Engineer: The target is a DUF192 domain-containing protein from Planctomycetota, possibly just one domain of it.

Target sequence: MSARRTWRTCLTAAALGLTAGGSCSPSKSNPLDDMTTARITIGEHAFEVWVAADDATREKGLMFVPAEQLADLSDGAHRGMIFVFETERLLSFWMKNTITALDIAFIDADGIIVKQHTMKPLDLGSYPSERPARFALEVRANLFAELGIKTGDHVEIPPSVLKTEE

Starting minibinder, 86 residues: DEEIKKLAKFVGISEEQFEKLLEFAEKFDSGEEFLEELKKTKGYKEVQPGAFLFLFNDNYFIAAMDDDYNLLAIQKISKEEYESIQ

The two are predicted to dock like this:
Amino acid sequence: MSARRTWRTCLTAAALGLTAGGSCSPSKSNPLDDMTTARITIGEHAFEVWVAADDATREKGLMFVPAEQLADLSDGAHRGMIFVFETERLLSFWMKNTITALDIAFIDADGIIVKQHTMKPLDLGSYPSERPARFALEVRANLFAELGIKTGDHVEIPPSVLKTEE
Amino acid sequence: DEEIKKLAKFVGISEEQFEKLLEFAEKFDSGEEFLEELKKTKGYKEVQPGAFLFLFNDNYFIAAMDDDYNLLAIQKISKEEYESIQ
């Protein structure tokens, strides 16, 4: 294969937001297919979320993920990522390498949303929780407003997300 | 054919527009050459090292590359997003 066809292969892999096959850099993509998922609920709304519970997955977050991968699932559940920390603390997020606009909700240990932001792509500015939080939920931008989800709402987080046993 | 349709959907443009983007990219032997050519255009903005915006065929794009110039991600963005991103 010519060098031009190798570069074409990298462009197609980037367009999908997936780990590239062939000669593209395999370690720089976002390995979402390998992540554990869980179902969470806020009021009447179900979310199917990737679970980021260790330093590596939390740091990668939704980097490089295109908007199409955050579309609602066929059963109507909303796609997202839940970030899990061992203890409550002041959290601060950024949008490094994150090409898709996102909503974030910071959630305390009791499952209560304490702060929300709509975050711009590639924004290296800080989006702070401003209150101690143990979880953060990232979804496509404007989804919380569309669903009427706001600070003070309760997030039902299953025990499987709270514990790493098994 | 089905691959192009799927790829265009993920990038957020028509199949015709995506084929034009591929034809443009095929002129270059590497991601570095692709990037250097984009830097010559009026629509190019570097937002941070390895992350940039560009204009191609009347569509605004956001993209990211690694240190070896492998393209890691690309998609269409709105004009409003393009203008709001520093």

How does this design sit?

Analyst: The structures and binding effects here are all computed, not measured. The binder's first two helices lie against the target's N-terminal stretch, around Trp7, Leu11 and Ala15, and the first also reaches target Glu68. The binder's strands cover a second patch, including target Phe64, Ile99 and Leu122.

Engineer: That design is our baseline. Does p.Gln75Val compromise predicted binding?

Analyst: Yes, severely, and no reliable pose remains. On the binder's fourth strand, Gln75 packs against target Pro66 and Ile99 and hydrogen-bonds to Thr100 and the backbones of Ala67 and Ile99. Valine is shorter and has no polar group, so it probably cannot replace that network.

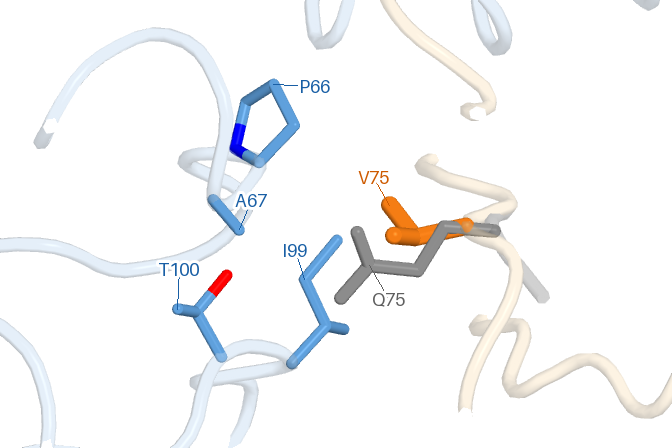
Close-up of p.Gln75Val, old side chain gray and new orange, with target Pro66, Ala67, Ile99 and Thr100 in blue. Dashes in these pictures mark polar contacts in a single prediction; a bond that most other predictions lack is treated as absent in the text.

Engineer: Explain whether p.Leu71Ile gains or loses affinity.

Analyst: Neither; predicted affinity is roughly conserved. Leu71, in a binder loop, rests on target Trp7, Leu11 and Ala14, while isoleucine finds no consistent partner. That packing appears dispensable here. The baseline stays.

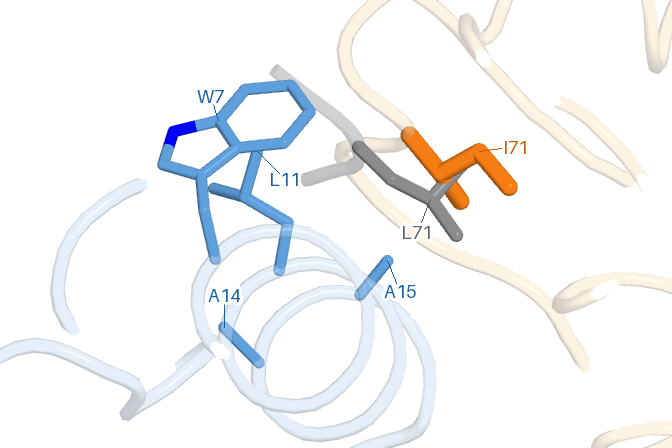
The p.Leu71Ile swap beside target Trp7, Leu11, Ala14 and Ala15.

Engineer: Tell me whether p.Leu7Lys+p.Gln75Glu leaves binding better or worse.

Analyst: Far worse in the prediction, with no dependable pose. Lysine puts a charge where the first helix's Leu7 meets target Thr12, Ala15 and Leu16. Glutamate keeps Gln75's shape but cannot donate hydrogen bonds as an amide does. Either could hurt, and this mutant doesn't separate them.

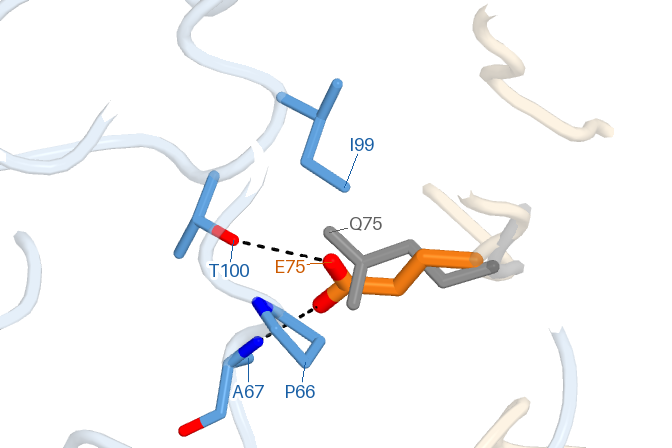
The p.Gln75Glu swap with target Pro66, Ala67, Ile99 and Thr100.

Engineer: Is p.Phe18Tyr expected to enhance or reduce affinity?

Analyst: It is expected to enhance it, and becomes the baseline. Phe18, on the binder's second helix, lies against target Ala15. Tyrosine instead packs on target Leu11 and hydrogen-bonds to its backbone, so the added hydroxyl plausibly anchors the ring. Some neighboring contacts drop away, while the backbones of binder Ala25 and Phe28 gain bonds to target Arg8, and binder Leu71 pairs with the Trp7 backbone.

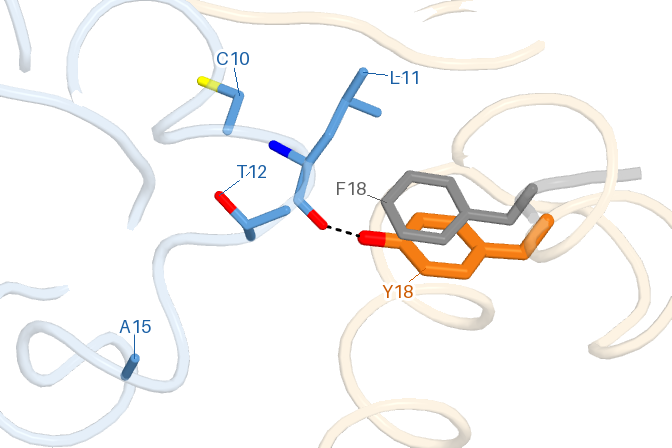
The p.Phe18Tyr swap near target Cys10, Leu11, Thr12 and Ala15.

Engineer: What does p.Leu72Phe do to the strength of the complex?

Analyst: It weakens the modelled complex greatly. Both side chains touch target Lys28 and Phe64 from the fourth strand, but the adjacent binder Ala73 loses its contact with Phe64. The bulkier ring may hold the strand away, though that one loss hardly explains so large a drop.

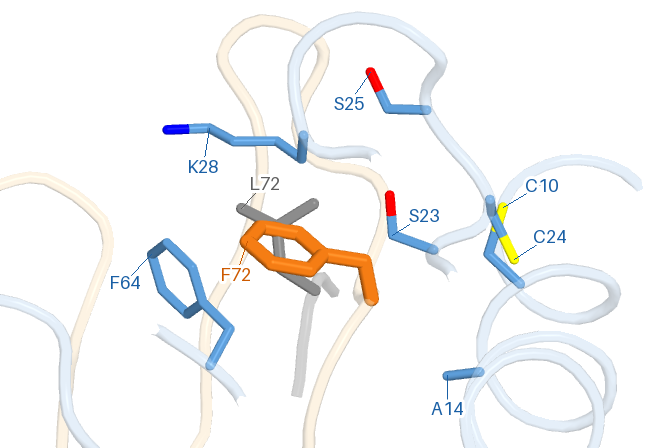
The p.Leu72Phe swap among target residues including Cys24, Lys28 and Phe64.

Engineer: Does p.Gln48Thr compromise binding relative to the Tyr18 baseline?

Analyst: No, it's a predicted improvement, and we carry it forward. From the first strand, Gln48 hydrogen-bonds to the backbones of target Asn97 and Leu122 and packs on Leu122 and Leu124. Threonine keeps only the Leu124 contact, so the contacts don't account for the gain. A shorter side chain may simply fit this spot more easily.

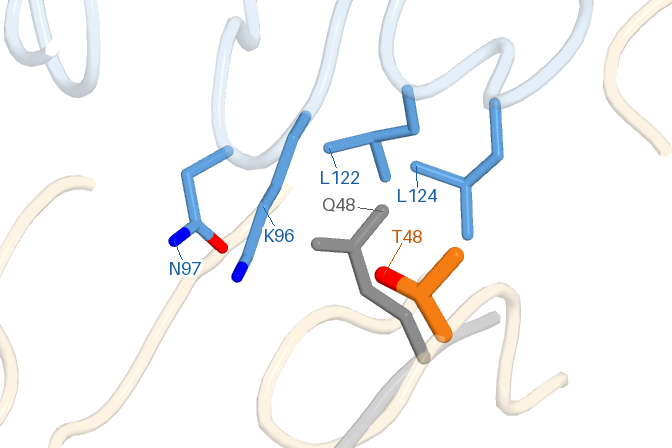
The p.Gln48Thr swap with target Lys96, Asn97, Leu122 and Leu124.

Engineer: Does the p.Phe10Glu mutant gain or lose affinity?

Analyst: It loses a great deal of predicted affinity. Phe10, on the first helix, packs against target Ala15, Leu16, Glu68 and Gln69, whereas glutamate only grazes Pro66 and Glu68. The likely costs are a missing hydrophobic ring and a negative charge placed beside another.

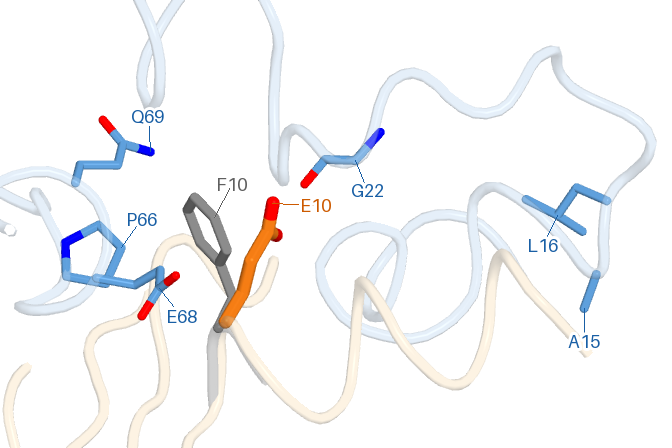
The p.Phe10Glu swap near target residues including Leu16, Pro66 and Glu68.

Engineer: Is binding better or worse with p.Ala51Arg?

Analyst: Much worse, as modelled. Ala51 sits on the second strand against target Leu122. Arginine keeps that contact, reaches target Phe64 and hydrogen-bonds to Asn97, but binder Thr48 loses target Leu124 and binder Glu81 loses Pro121. I infer that a long, charged side chain crowds this patch at its neighbors' expense.

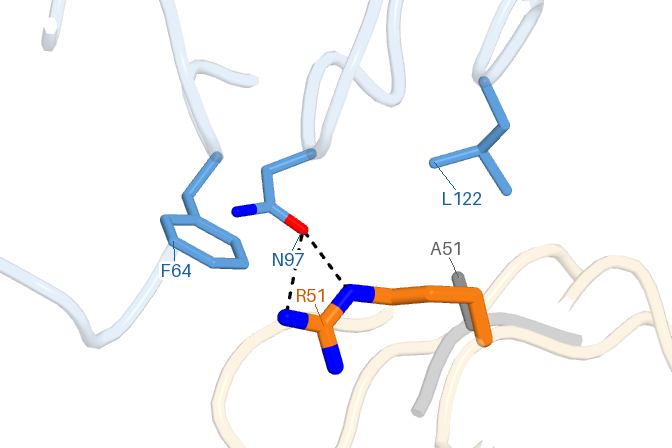
The p.Ala51Arg swap with target Phe64, Asn97 and Leu122.

Engineer: Should p.Leu7Asn+p.Ala64Val enhance or reduce affinity?

Analyst: The prediction is enhancement, so both swaps join the baseline. Asparagine gives up Leu7's packing on target Thr12 and Leu16, and only brushes Thr12 and Ser23 through Ser25. On the third strand, binder Val64 keeps alanine's contact with target Phe64 and adds Asn97. Binder Phe10 also picks up target Pro26. Valine may fill spare room and asparagine may suit its polar neighbors, but neither can be credited alone.

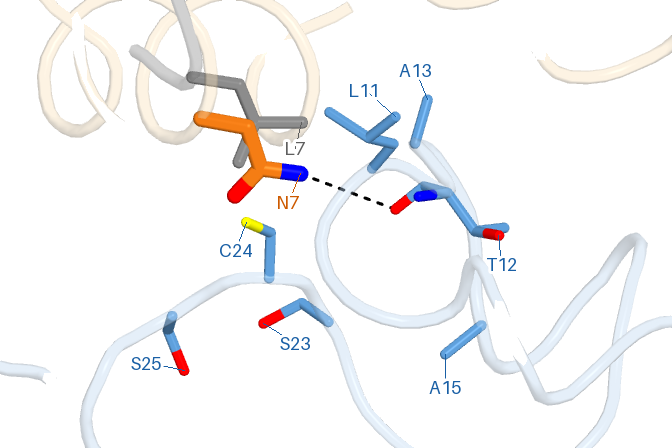
The p.Leu7Asn swap near target residues including Thr12, Ser23, Cys24 and Ser25.

Engineer: How does p.Lys9Arg affect the strength of the complex?

Analyst: It is predicted to weaken it sharply. Lys9, on the first helix, packs against target Glu68 and forms a salt bridge with it. Arginine holds no stable contact, the pose shifts, and binder Phe10 comes off target Pro26, Pro66 and Glu68. Binder Tyr18 finds additional partners, apparently without compensating. The charge is unchanged, so lysine's size and geometry probably matter.

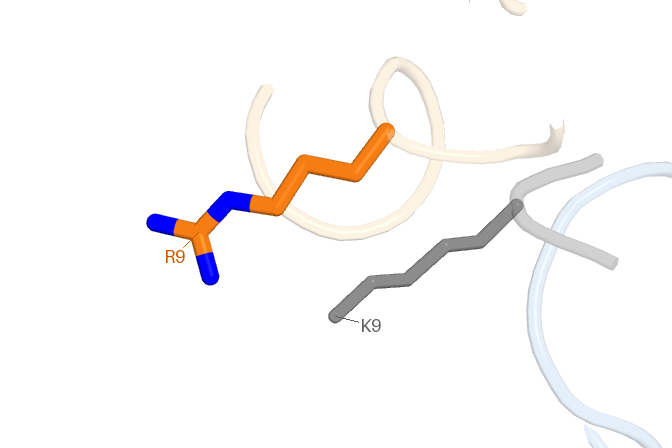
The p.Lys9Arg swap, with the old binder overlaid on the new pose and no target residue near enough to draw.

Engineer: Does p.Ile4Val compromise binding?

Analyst: No, it about matches the baseline in the prediction, so Ile4 stays. Neither residue has a lasting target contact from this early part of the first helix, which likely makes the lost carbon unimportant.

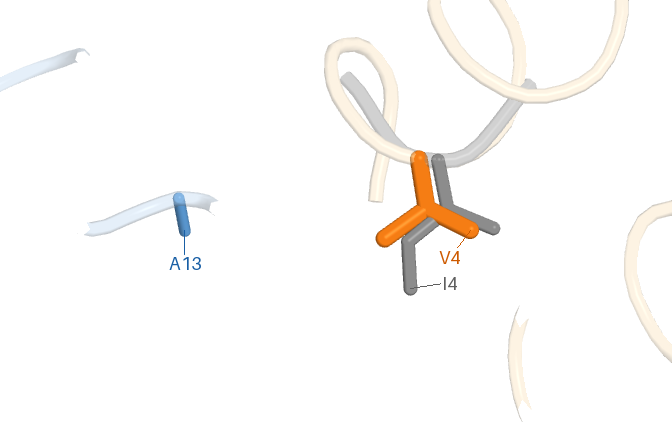
The p.Ile4Val swap with target Ala13.

Engineer: Explain whether p.Glu3Gln gains or loses affinity.

Analyst: Neither; computed affinity holds about level. Glu3, at the start of that helix, skims target Ser23. Glutamine packs on target Ala14, and binder Leu71 gains a contact with Trp7. The charge seems to matter little here, and the baseline is unchanged.

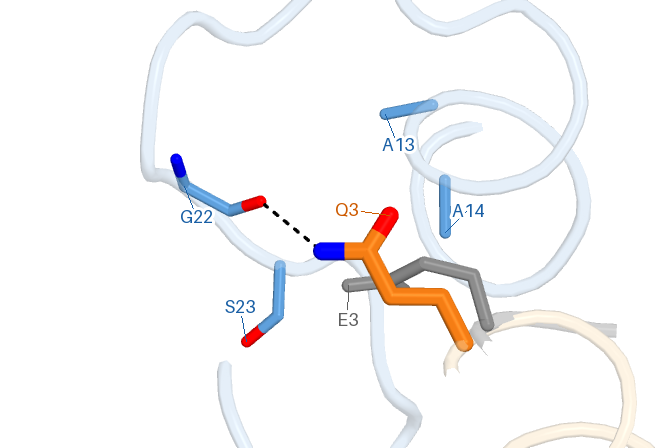
The p.Glu3Gln swap near target Ala13, Ala14, Gly22 and Ser23.

Engineer: Tell me whether p.Ala25Glu binds better or worse.

Analyst: Neither; predicted binding looks about equal, and Ala25 stays. On the second helix, it touches target Trp7. Glutamate keeps that, packs on Thr9 and Leu11, hydrogen-bonds to Thr9 and makes a salt bridge with Arg5. However, binder Asp29 loses its salt bridge with target Arg4, and binder Phe28 its backbone bond to Arg8. The gains and losses may cancel.

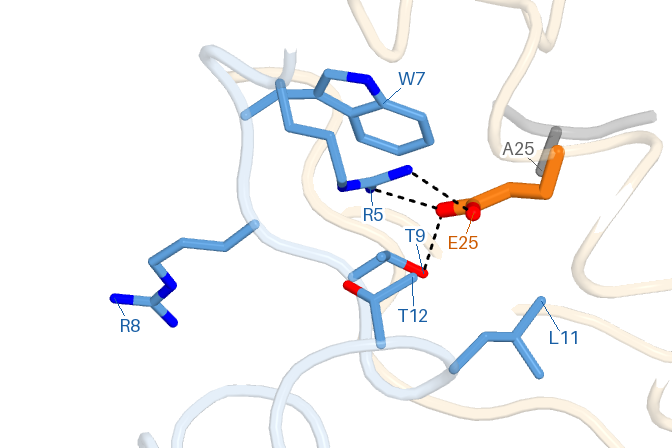
The p.Ala25Glu swap among target residues including Arg5, Trp7, Thr9 and Leu11.

Engineer: Is p.Glu26Asn expected to be affinity-enhancing or affinity-reducing?

Analyst: It is expected to be neither, so it isn't adopted. Glu26, also on the second helix, lies against target Arg8. The shorter, neutral asparagine makes only glancing contact with Arg4 and Arg8, suggesting that these arginines don't require an acid at this position.

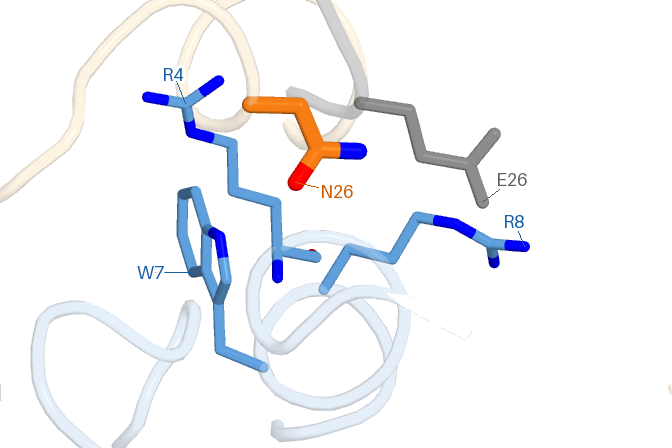
The p.Glu26Asn swap with target Arg4, Trp7 and Arg8.

Engineer: What does p.Ile74Val do to the complex?

Analyst: Nothing notable to its predicted strength, and we keep Ile74. In the current baseline, this fourth-strand residue only lightly touches target Cys10, Leu11, Cys24 and Ile99. Valine does much the same, with Pro26 in place of Cys24. Such loose packing probably accommodates either size.

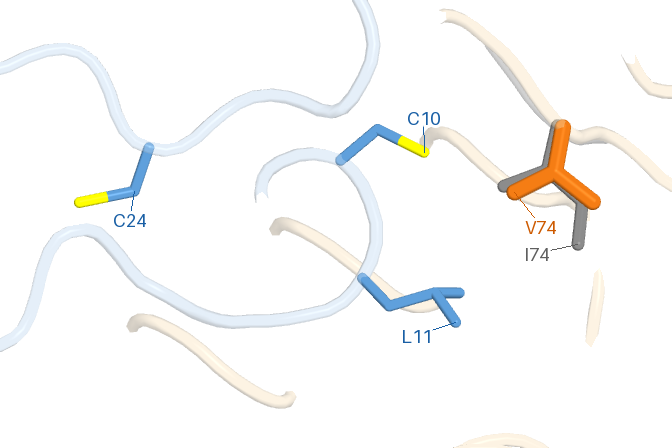
The p.Ile74Val swap near target Cys10, Leu11 and Cys24.

Engineer: Does p.Thr48Ser compromise binding?

Analyst: No, the prediction roughly matches the baseline, which keeps Thr48. Without threonine's methyl group, packing on target Leu124 fades to a light touch. That suggests the earlier gain over glutamine owes more to shortening the side chain than to the methyl.

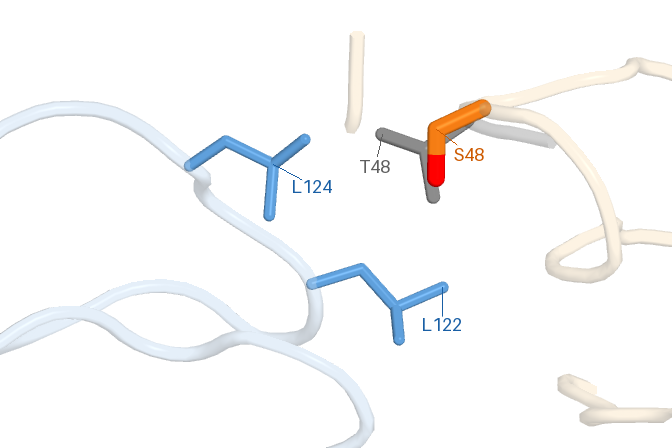
The p.Thr48Ser swap beside target Leu122 and Leu124.

Engineer: Does p.Leu22Ile gain or lose affinity?

Analyst: Neither; expected affinity is about the same, so Leu22 remains. Both residues pack on target Leu11 from the second helix, and isoleucine adds Thr12. Either hydrophobic shape seems adequate.

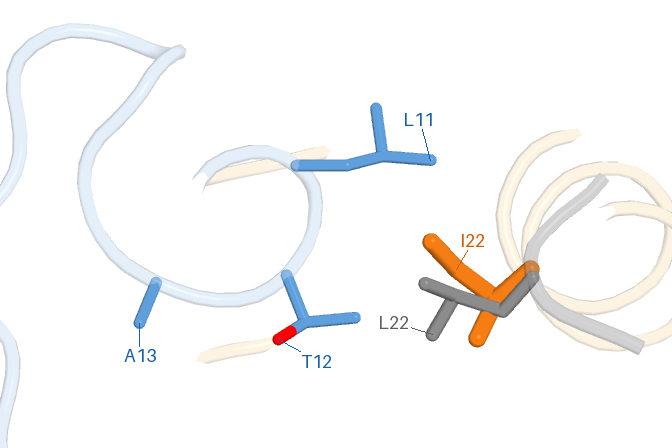
The p.Leu22Ile swap with target Leu11, Thr12 and Ala13.

Engineer: Which design comes out best overall?

Analyst: The one carrying p.Leu7Asn+p.Phe18Tyr+p.Gln48Thr+p.Ala64Val. It is predicted to bind far better than the starting design, with a confidently modelled interface.

Final sequence: DEEIKKNAKFVGISEEQYEKLLEFAEKFDSGEEFLEELKKTKGYKEVTPGAFLFLFNDNYFIAVMDDDYNLLAIQKISKEEYESIQ

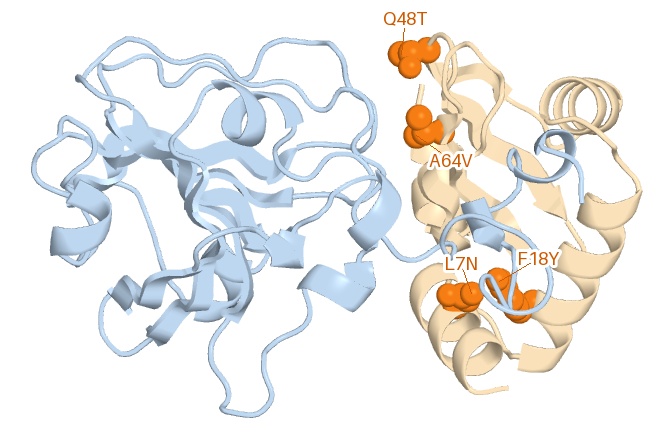
The whole final complex, target pale blue and binder pale orange, with side chains that differ from the start as orange spheres.

Engineer: So what does this target want from a binder?

Analyst: The predictions favor an amide at binder position 75, where glutamine bonds to target Thr100 and the nearby backbone. On the first helix, they favor Lys9 paired with target Glu68 and the ring of Phe10 against Pro26, Pro66 and Glu68. On the second, they favor Tyr18, which both packs on target Leu11 and bonds to its backbone.

Across the target's Phe64, Leu122 and Leu124, modest side chains fare best: threonine or serine at binder position 48, alanine at 51 and leucine at 72. Asn7 and Val64 are supported only as a pair. Binder positions 3, 4, 22, 25, 26, 71 and 74 each tolerate the one swap tried.

The predictions argue against extra bulk at binder positions 51 and 72, an acid at 10, losing the amide at 75, and treating arginine as equivalent to lysine at 9. A new contact with this target seems worth having only if the neighboring ones survive it.